Redesigning a nanobody against TusB, one question at a time

Our target is TusB, a subunit of a bacterial sulfurtransferase complex that takes part in the sulfur relay modifying transfer RNA. The binder is a nanobody, a single antibody domain that usually meets its target through three loops, CDR1, CDR2 and CDR3, held up by a framework. Residues are numbered sequentially along each chain as shown.

Target, TusB: MTMANLYLIDRPFADSALGLLKQDGDAEVVLIQDGVYLGNGASLGKAKRVYAVKRDVERRGLGGFVGKSVQLIDYPELVDILFANKVLNFA

Starting nanobody: QVQLVESGGGLVQAGGSLRLSCAASGYTGSFFLVGWFRQAPGKEREGVAAMSDSLGLILYADSVKGRFTISRDKGKNTVYLQMDSLKPEDTATYYCAAKLSLYGGPQDAQWGQGTQVTVSS

Predicted structure:
Amino acid sequence: MTMANLYLIDRPFADSALGLLKQDGDAEVVLIQDGVYLGNGASLGKAKRVYAVKRDVERRGLGGFVGKSVQLIDYPELVDILFANKVLNFA
Amino acid sequence: QVQLVESGGGLVQAGGSLRLSCAASGYTGSFFLVGWFRQAPGKEREGVAAMSDSLGLILYADSVKGRFTISRDKGKNTVYLQMDSLKPEDTATYYCAAKLSLYGGPQDAQWGQGTQVTVSS
């Protein structure tokens, strides 16, 4: 069994990531920068985990906007996640 | 085959400075993400700093912010960690790590062997 793919998403390439997420039932997602605007959307589908960078959410005033299931992460957590996982880059 | 080699570690007194280097061999492309990690005896490895030109990001752990600076040479695939105002709690083995450009699909990280930093009081 292969490890789940982790999708790193920022806005310019988000549409490509969303297309692939529909086909990846085990996907995990990290939203950064303007990608955090996806944090309340059904478009992330059946992703097993969704992270969003806390500072990116706060800088945009989105603290009440992101969905309850989205885990806010700080920079140390982001670095750990990116280095521990198979990452597809859509940022 | 890409190989990452750290250098620049050593023994330094508290308040001092060190500059770590990480050189890549066997690779001439850009890095998607590069970073520095550290591990003290009996503790889990933790992220210290990371950068990605393609993501427009420079990230630091809170414990080193304002004291450490990550940078790189554009032409040489060499990554640096400048460590100023060192404290005994910075004592650890420091590792560089990289994720290469996304050519070829999802990527595992490449890791260096580590360099020891010891900060005495």
């Amino acid at each position: 069994m292969t490890m789940a793919n982790l999708y790193l998403i920022d806005r310019p390439f988000a549409d490509s990531a969303l297309g692939l997420l529909k086909q990846d039932g085990d996907a995990e997602v990290v939203l950064i920068q303007d990608g955090v605007y996806l944090g309340n959307g059904a478009s992330l589908g059946k992703a097993k985990r969704v992270y969003a960078v806390k500072r990116d959410v706060e800088r945009r005033g989105l603290g009440g906007f992101v969905g309850k299931s989205v885990q806010l992460i700080d920079y140390p957590e982001l670095v750990d996640i990116l280095f521990a996982n198979k990452v597809l880059n859509f940022a | 085959q890409v190989q990452l080699v750290e250098s620049g570690g050593g023994l330094v007194q508290a308040g001092g400075s060190l500059r770590l280097s990480c050189a890549a061999s066997g690779y001439t492309g850009s890095f998607f993400l590069v970073g520095w990690f550290r591990q003290a005896p009996g503790k889990e490895r933790e992220g210290v700093a990371a950068m990605s030109d393609s993501l427009g990001l420079i990230l630091y752990a809170d414990s080193v912010k304002g004291r450490f600076t990550i940078s790189r040479d554009k032409g040489k695939n060499t990554v640096y960690l400048q460590m100023d105002s060192l404290k005994p709690e910075d004592t650890a083995t420091y590792y560089c790590a990289a994720k290469l450009s996304l050519y070829g699909g999802p990527q595992d990280a490449q890791w260096g062997q580590g360099t020891q930093v010891t900060v005495s009081s």

How does the starting design sit on TusB? The model gives no placement we can trust, so we begin without a contact map. Every structure here is computed, and so is every outcome: each effect comes from setting the interface scores of a structure prediction model side by side, and nothing is measured in a laboratory. Each mutant is built on the best design so far, which we call the incumbent.

Mutant 1. Problem: Leucine 57 lies in CDR2 of the binder. What happens when we make the mutation leucine 57 to asparagine, trading a greasy side chain for a polar one of similar size? Solution: The mutant is predicted to bind more weakly, and the incumbent stays. Neither version has a trustworthy placement, so no contact can explain the drop. Asparagine's polarity may suit this position poorly, but that is only an inference from the chemistry.

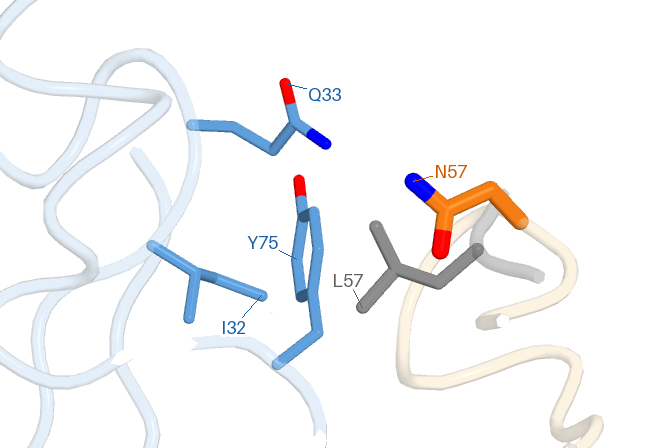
Leucine 57 to asparagine, with the old side chain in gray, the new one in orange and target residues Ile32, Gln33 and Tyr75 in blue. The close-ups each come from a single predicted structure, whose polar contacts are dashed; some don't hold up in repeat predictions, and the text doesn't count them.

Mutant 2. Problem: Glycine 35, at the end of CDR1, has no side chain at all. What does the mutation glycine 35 to phenylalanine do, putting a large aromatic ring there? Solution: It ranks lower than the incumbent, which is kept. Once more the placement is uncertain before and after, so the contacts are silent. The likeliest reason is size: the ring needs room that glycine never asked for.

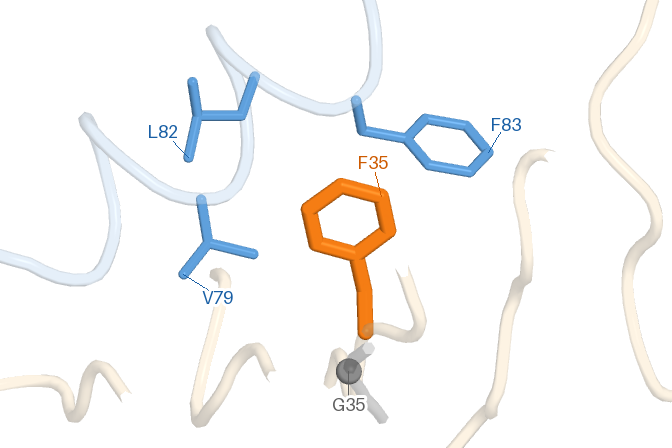
Glycine 35 to phenylalanine, shown with target residues Val79, Leu82 and Phe83.

Mutant 3. Problem: Lysine 99 sits in CDR3 and carries a positive charge on a long, flexible chain. How does the design respond to the mutation lysine 99 to isoleucine, which removes the charge and leaves a branched hydrocarbon? Solution: This mutant is predicted to bind more tightly and becomes the new incumbent. Lysine had no contact we could rely on, whereas isoleucine 99 now rests against Leu82 and Phe83 of the target. Both are hydrophobic, so an uncharged, greasy partner probably suits them better than lysine does.

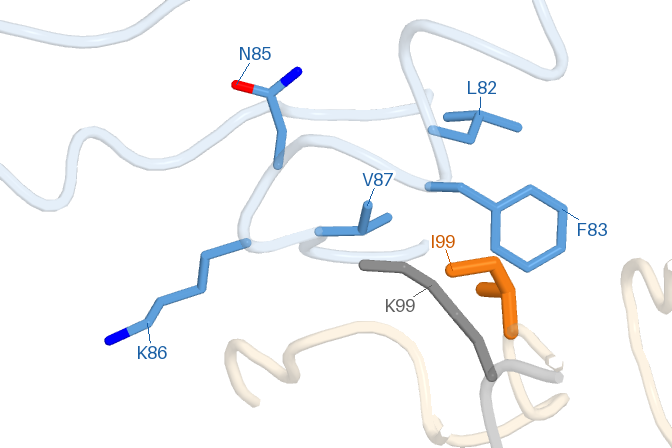
Lysine 99 to isoleucine, shown with target residues Leu82, Phe83, Asn85, Lys86 and Val87.

Mutant 4. Problem: Two neighbors in CDR1 now change together, phenylalanine 32 to methionine and leucine 33 to isoleucine. All four side chains are hydrophobic, so does their shape matter? Solution: The ranking hardly moves, and the incumbent stays. Phenylalanine 32 touches the target's Leu8 and Ala91, while methionine keeps only Leu8. Leucine 33 lies against Val79, Leu82 and Phe83, and isoleucine gives up Val79. Much of the greasy contact survives, which may be why little changes, but the pair cannot tell us what either mutation does alone.

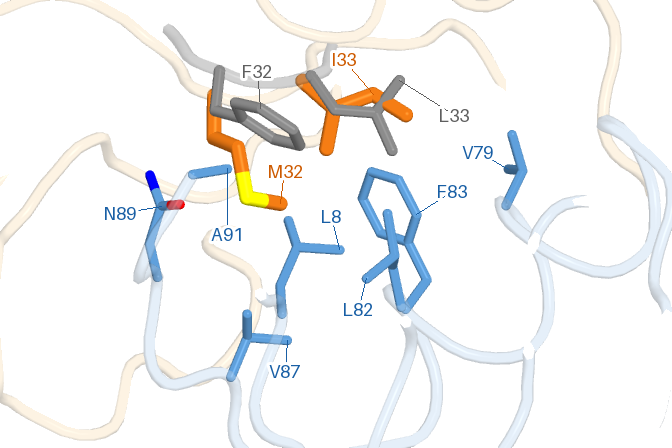
Phenylalanine 32 to methionine and leucine 33 to isoleucine, shown with target residues Leu8, Val79, Leu82, Phe83, Val87, Asn89 and Ala91.

Mutant 5. Problem: We return to CDR1 with a single mutation, phenylalanine 32 to leucine. What follows when an aromatic ring gives way to a smaller, flexible side chain? Solution: The mutant ranks higher and is carried forward as the incumbent. Leucine 32 keeps the target's Leu8 and exchanges Ala91 for Asn89. Elsewhere on the binder, leucines 57 and 59 now reach Val79 and isoleucine 99 adds Val87, while tryptophan 111 lets go of Phe83. Perhaps the smaller side chain allows the surrounding loops to settle better, since most of the new contacts lie away from position 32.

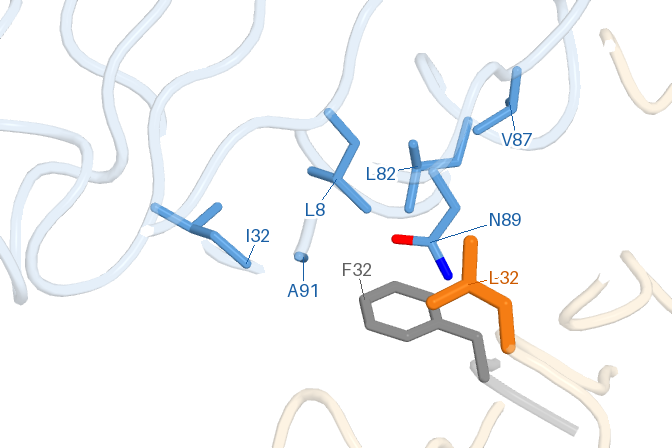
Phenylalanine 32 to leucine, shown with target residues Leu8, Ile32, Leu82, Val87, Asn89 and Ala91.

Mutant 6. Problem: Valine 34 is also in CDR1. Does the mutation valine 34 to tyrosine, which adds a ring and a hydroxyl group, change the outlook? Solution: The two designs rank about level, so the incumbent remains. Valine only grazes the target's Phe83, and tyrosine does no more than that. With so slight a contact on either side, a small effect is unsurprising.

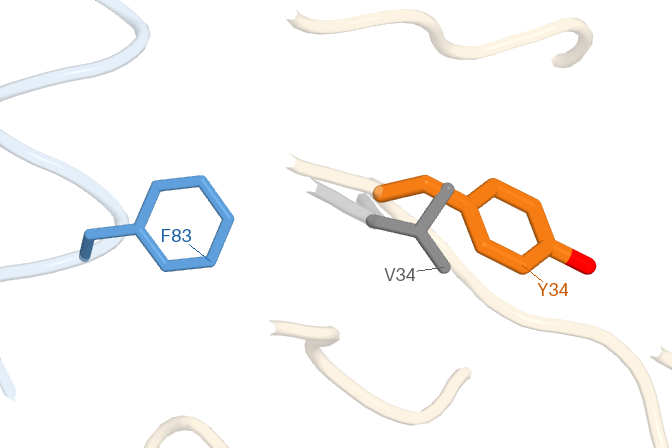
Valine 34 to tyrosine, shown with target residue Phe83.

Mutant 7. Problem: Isoleucine 99 in CDR3 arrived with an earlier mutation. How much of its side chain does the design need, if we cut it back by the mutation isoleucine 99 to alanine? Solution: The mutant is predicted to bind far more weakly and is set aside. Isoleucine 99 lies against Leu82, Phe83 and Val87 of the target; with alanine, the model no longer offers a placement to trust. Alanine is still hydrophobic but much smaller, so the lost bulk is the probable cause.

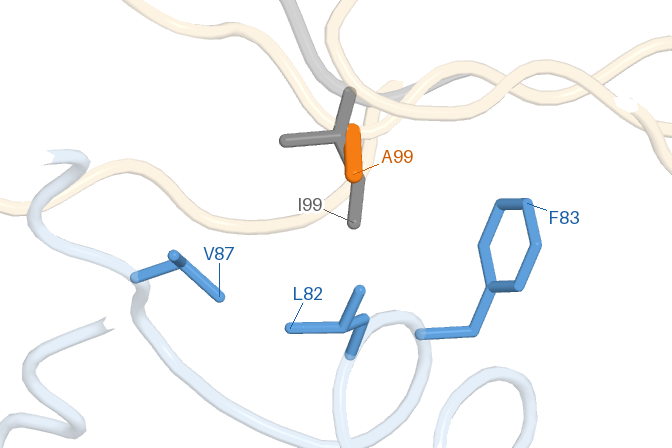
Isoleucine 99 to alanine, shown with target residues Leu82, Phe83 and Val87.

Mutant 8. Problem: Alanine 97 stands near the start of CDR3. If bulk can be useful in this loop, what does the mutation alanine 97 to phenylalanine bring? Solution: It ranks far lower, and the incumbent holds. The new ring does gain a contact, meeting Leu82 as well as the Phe83 that alanine already touched. Yet the whole binder shifts on the target. Isoleucine 99 and the backbone of leucine 100 pick up Asn89, and leucine 102 finds Phe13, but leucine 32 loses Leu8, leucine 33 loses Phe83 and leucine 57 loses Val79. The ring is probably too large for the original arrangement.

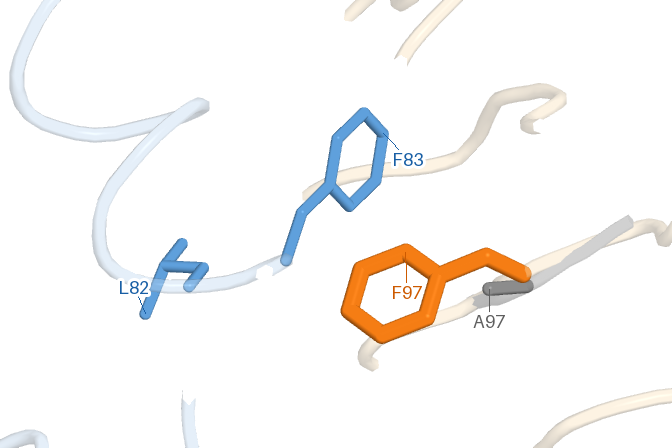
Alanine 97 to phenylalanine, with the old binder laid onto the new pose and target residues Leu82 and Phe83 drawn.

Mutant 9. Problem: Back to position 99 in CDR3, this time with the mutation isoleucine 99 to asparagine. Can a polar side chain, able to form hydrogen bonds, stand in for a greasy one? Solution: The prediction is far weaker binding, and isoleucine stays in the incumbent. Asparagine's side chain does make a hydrogen bond to the backbone of the target's Leu82, and it still touches Phe83. What goes is the greasy contact with Leu82 and Val87, along with leucine 59's contact with Val79. One hydrogen bond apparently does not repay the hydrophobic contact given up.

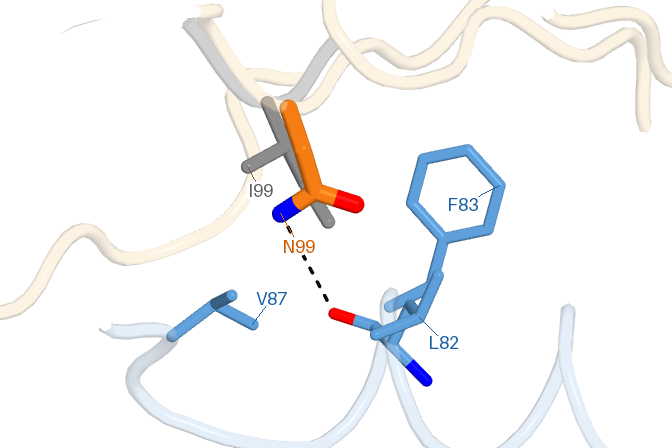
Isoleucine 99 to asparagine, shown with target residues Leu82, Phe83 and Val87.

Mutant 10. Problem: Alanine 109 lies toward the end of CDR3. What is the effect of adding a single hydroxyl group, through the mutation alanine 109 to serine? Solution: There is next to none: the mutant ranks on a par with the incumbent, which is retained. Alanine and serine both rest against the target's Phe83. The two side chains are close in size, which fits the unchanged contact.

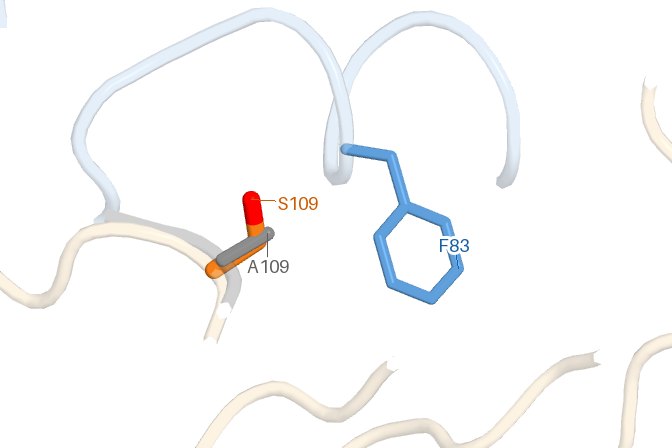
Alanine 109 to serine, shown with target residue Phe83.

Mutant 11. Problem: Glutamine 107 is another CDR3 residue, polar and fairly long. Does the mutation glutamine 107 to leucine help by making the loop greasier? Solution: No, the mutant is predicted to bind far more weakly, and glutamine is kept. In the incumbent, the backbone of residue 107 shares a hydrogen bond with the backbone of the target's Val87; in the mutant, no dependable placement remains. Leucine has a backbone too, so the contacts do not say why this side chain should matter so much.

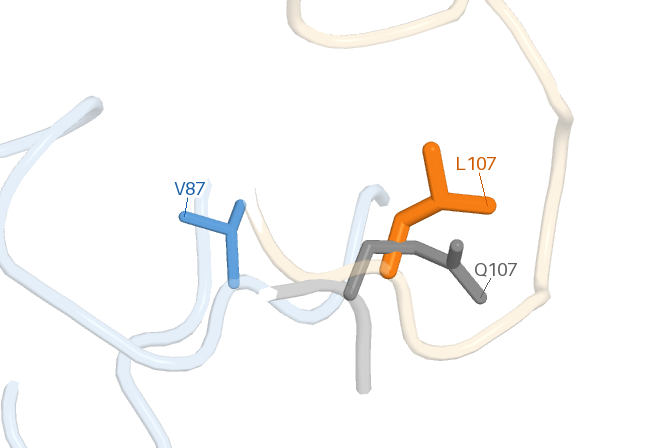
Glutamine 107 to leucine, shown with target residue Val87.

Mutant 12. Problem: Two loops change at once, with serine 54 to threonine in CDR2 and aspartate 108 to leucine in CDR3. The first adds a methyl group, and the second swaps a negative charge for a greasy chain. What is the joint effect? Solution: The double mutant ranks higher, and both mutations pass into the incumbent. Serine 54 only brushes the target's Gln33, whereas threonine's backbone hydrogen-bonds to it. Aspartate 108 touches Lys86, and leucine keeps that contact while adding Met3. Leucine 55 also gains Ile32, though isoleucine 99 loses Val87. Leucine's match with greasy Met3 may contribute, but the two mutations are never separated, so neither can claim the gain.

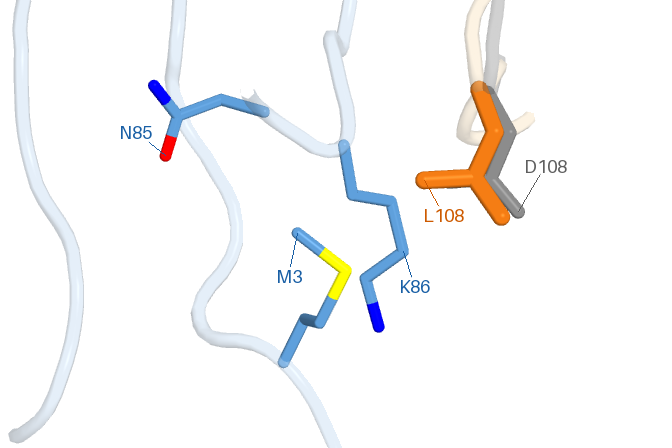
Aspartate 108 to leucine, shown with target residues Met3, Asn85 and Lys86.

Mutant 13. Problem: Proline 106 stiffens the CDR3 backbone. What if the mutation proline 106 to leucine replaces it with a more flexible residue that is just as greasy? Solution: The mutant ranks far lower, so proline stays. Proline 106 touches Lys86 and Leu88 of the target, and leucine holds on to Leu88 alone. In CDR2, leucine 55 also loses Ile32. Since both residues are hydrophobic, proline's rigidity may be what the loop misses.

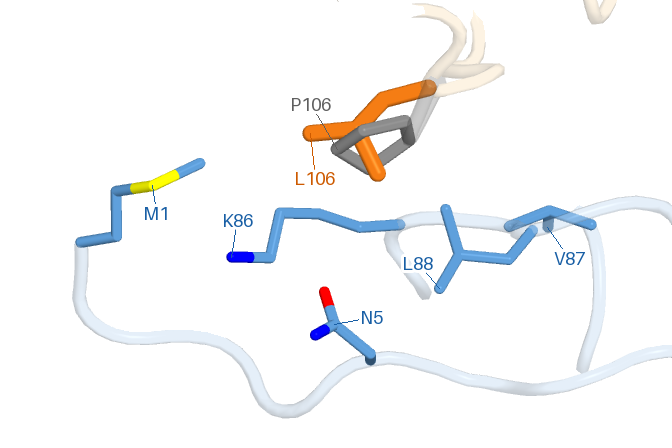
Proline 106 to leucine, shown with target residues Met1, Asn5, Lys86, Val87 and Leu88.

Mutant 14. Problem: Next door in CDR3 is glycine 105, small and flexible. What does the mutation glycine 105 to leucine do to the design? Solution: It is predicted to bind more tightly, and leucine 105 joins the incumbent. The contacts change very little: glycine skims Val87 of the target, and leucine skims Val87 and Leu88. Such faint touches hardly account for the gain, so its cause stays open.

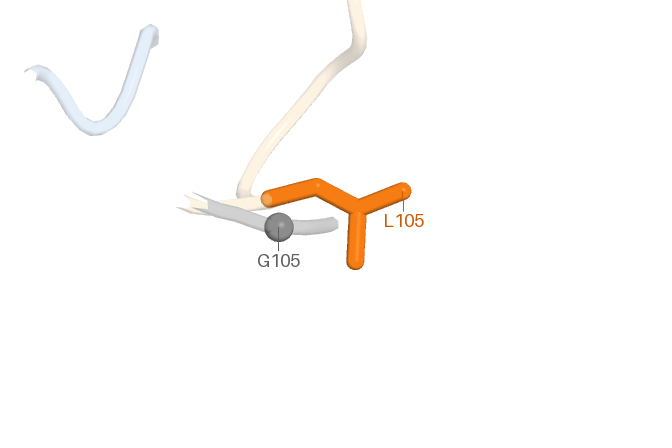
Glycine 105 to leucine, with no target residue close enough to be drawn.

Mutant 15. Problem: Tyrosine 103 is a large aromatic residue in CDR3. How much does the design depend on it, if the mutation tyrosine 103 to proline takes the ring away? Solution: Surprisingly little: the ranking is about the same, and the incumbent stands. Tyrosine 103 lies against Phe13 and Phe90 of the target, and proline merely grazes Asn89. The lost contacts would suggest a penalty, and nothing in the contacts shows what offsets it.

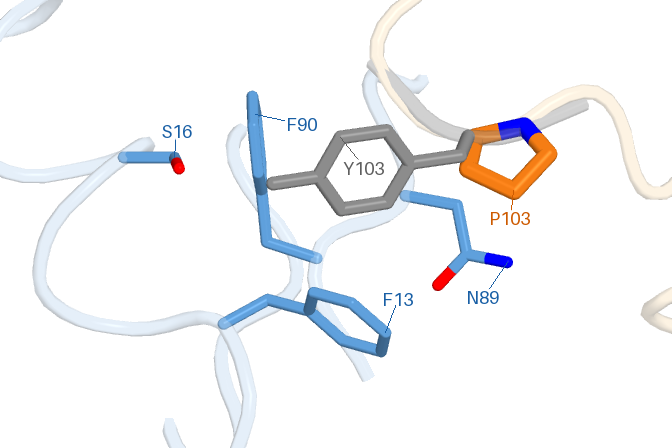
Tyrosine 103 to proline, shown with target residues Phe13, Ser16, Asn89 and Phe90.

Mutant 16. Problem: We come back to glycine 35 in CDR1, now on a much-changed binder. Is the mutation glycine 35 to valine, with a side chain smaller than phenylalanine's, acceptable here? Solution: It is not; the prediction is far weaker binding, and glycine is retained. Glycine 35 just grazes the target's Phe83, and with valine the trusted placement disappears. Phenylalanine also ranked lower here, so the position probably has little room for any side chain of real size.

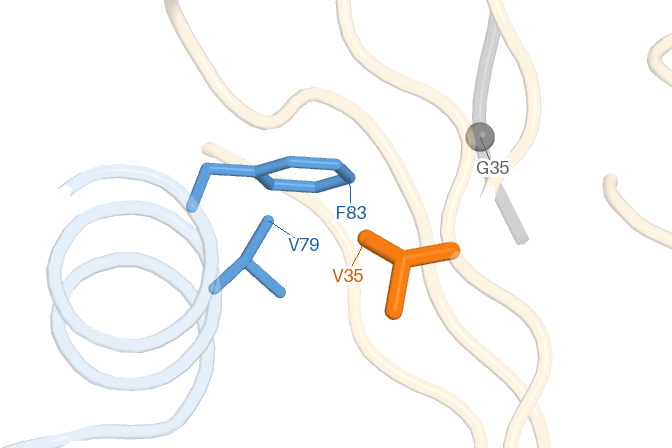
Glycine 35 to valine, shown with target residues Val79 and Phe83.

Mutant 17. Problem: Leucine 57 in CDR2 is tested again, by the mutation leucine 57 to glutamate. Can a negative charge find a useful partner on the target? Solution: It finds one, yet the mutant ranks lower and the incumbent is kept. Leucine 57 rests against Tyr75 and Val79 of the target. Glutamate forms a salt bridge with the target's Arg55, its backbone hydrogen-bonds to Tyr75, and it still touches that ring. Against this, the contact with Val79 is gone, alanine 50 also loses Val79, and leucine 55 loses Leu78. The charge probably fits poorly among these greasy neighbors.

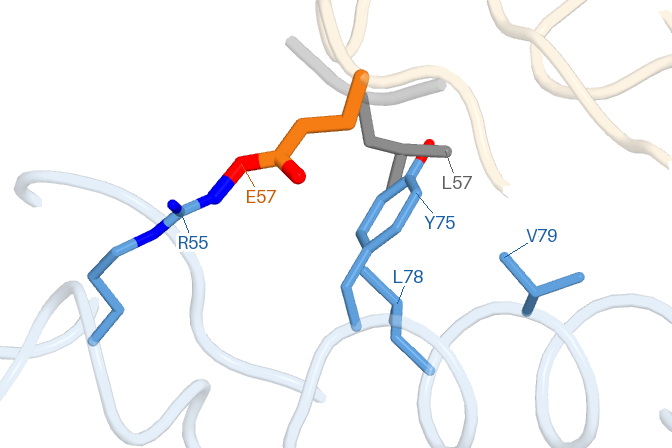
Leucine 57 to glutamate, shown with target residues Arg55, Tyr75, Leu78 and Val79.

The best design overall is therefore the incumbent that carries leucine 32, threonine 54, isoleucine 99, leucine 105 and leucine 108. It ranks far higher than the starting nanobody, and the model now places it with confidence.

Final nanobody: QVQLVESGGGLVQAGGSLRLSCAASGYTGSFLLVGWFRQAPGKEREGVAAMSDTLGLILYADSVKGRFTISRDKGKNTVYLQMDSLKPEDTATYYCAAILSLYGLPQLAQWGQGTQVTVSS

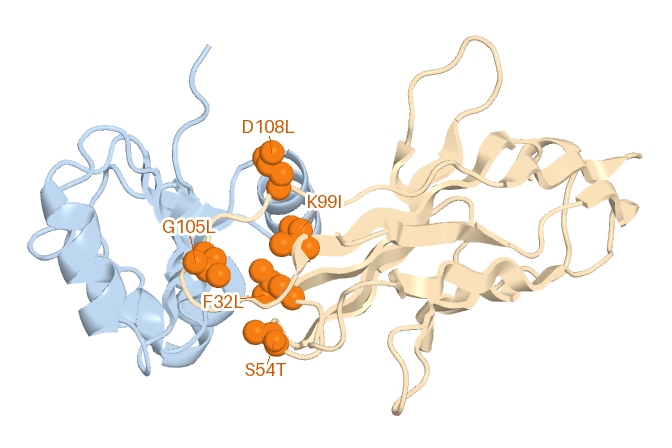
The whole final complex, with TusB in pale blue, the nanobody in pale orange and the side chains that differ from the start as orange spheres.

What does this target want from a binder? The predictions favor a greasy surface laid against the target's helical residues Tyr75, Pro76, Leu78, Val79, Leu82 and Phe83, and reaching across to Leu8, Ile32 and Leu88 in its strands. Position 99 is the clearest case: it needs a bulky hydrophobic side chain such as isoleucine, since alanine and asparagine both fare far worse. Position 57 favors leucine over asparagine or glutamate, even when the charge gains a salt bridge. At position 32 leucine does better than phenylalanine, while leucines 33, 55 and 59 add greasy contacts that no mutation tests alone.

Small residues matter as well. The predictions favor glycine at 35 and alanine at 97, where the larger side chains tried are costly. In CDR3 they favor proline at 106 and glutamine at 107, near backbone hydrogen bonds from residues 104 and 107 to the target's Asn89 and Val87. Leucine at 105 helps for reasons the contacts leave unclear, and threonine 54 with leucine 108 helps as a pair. Positions 34, 103 and 109 tolerate the changes tried. What to avoid, then, is polarity or charge at 57, polarity or lost bulk at 99, and added bulk at 35 or 97. Whether the nanobody truly binds TusB remains for experiment to show.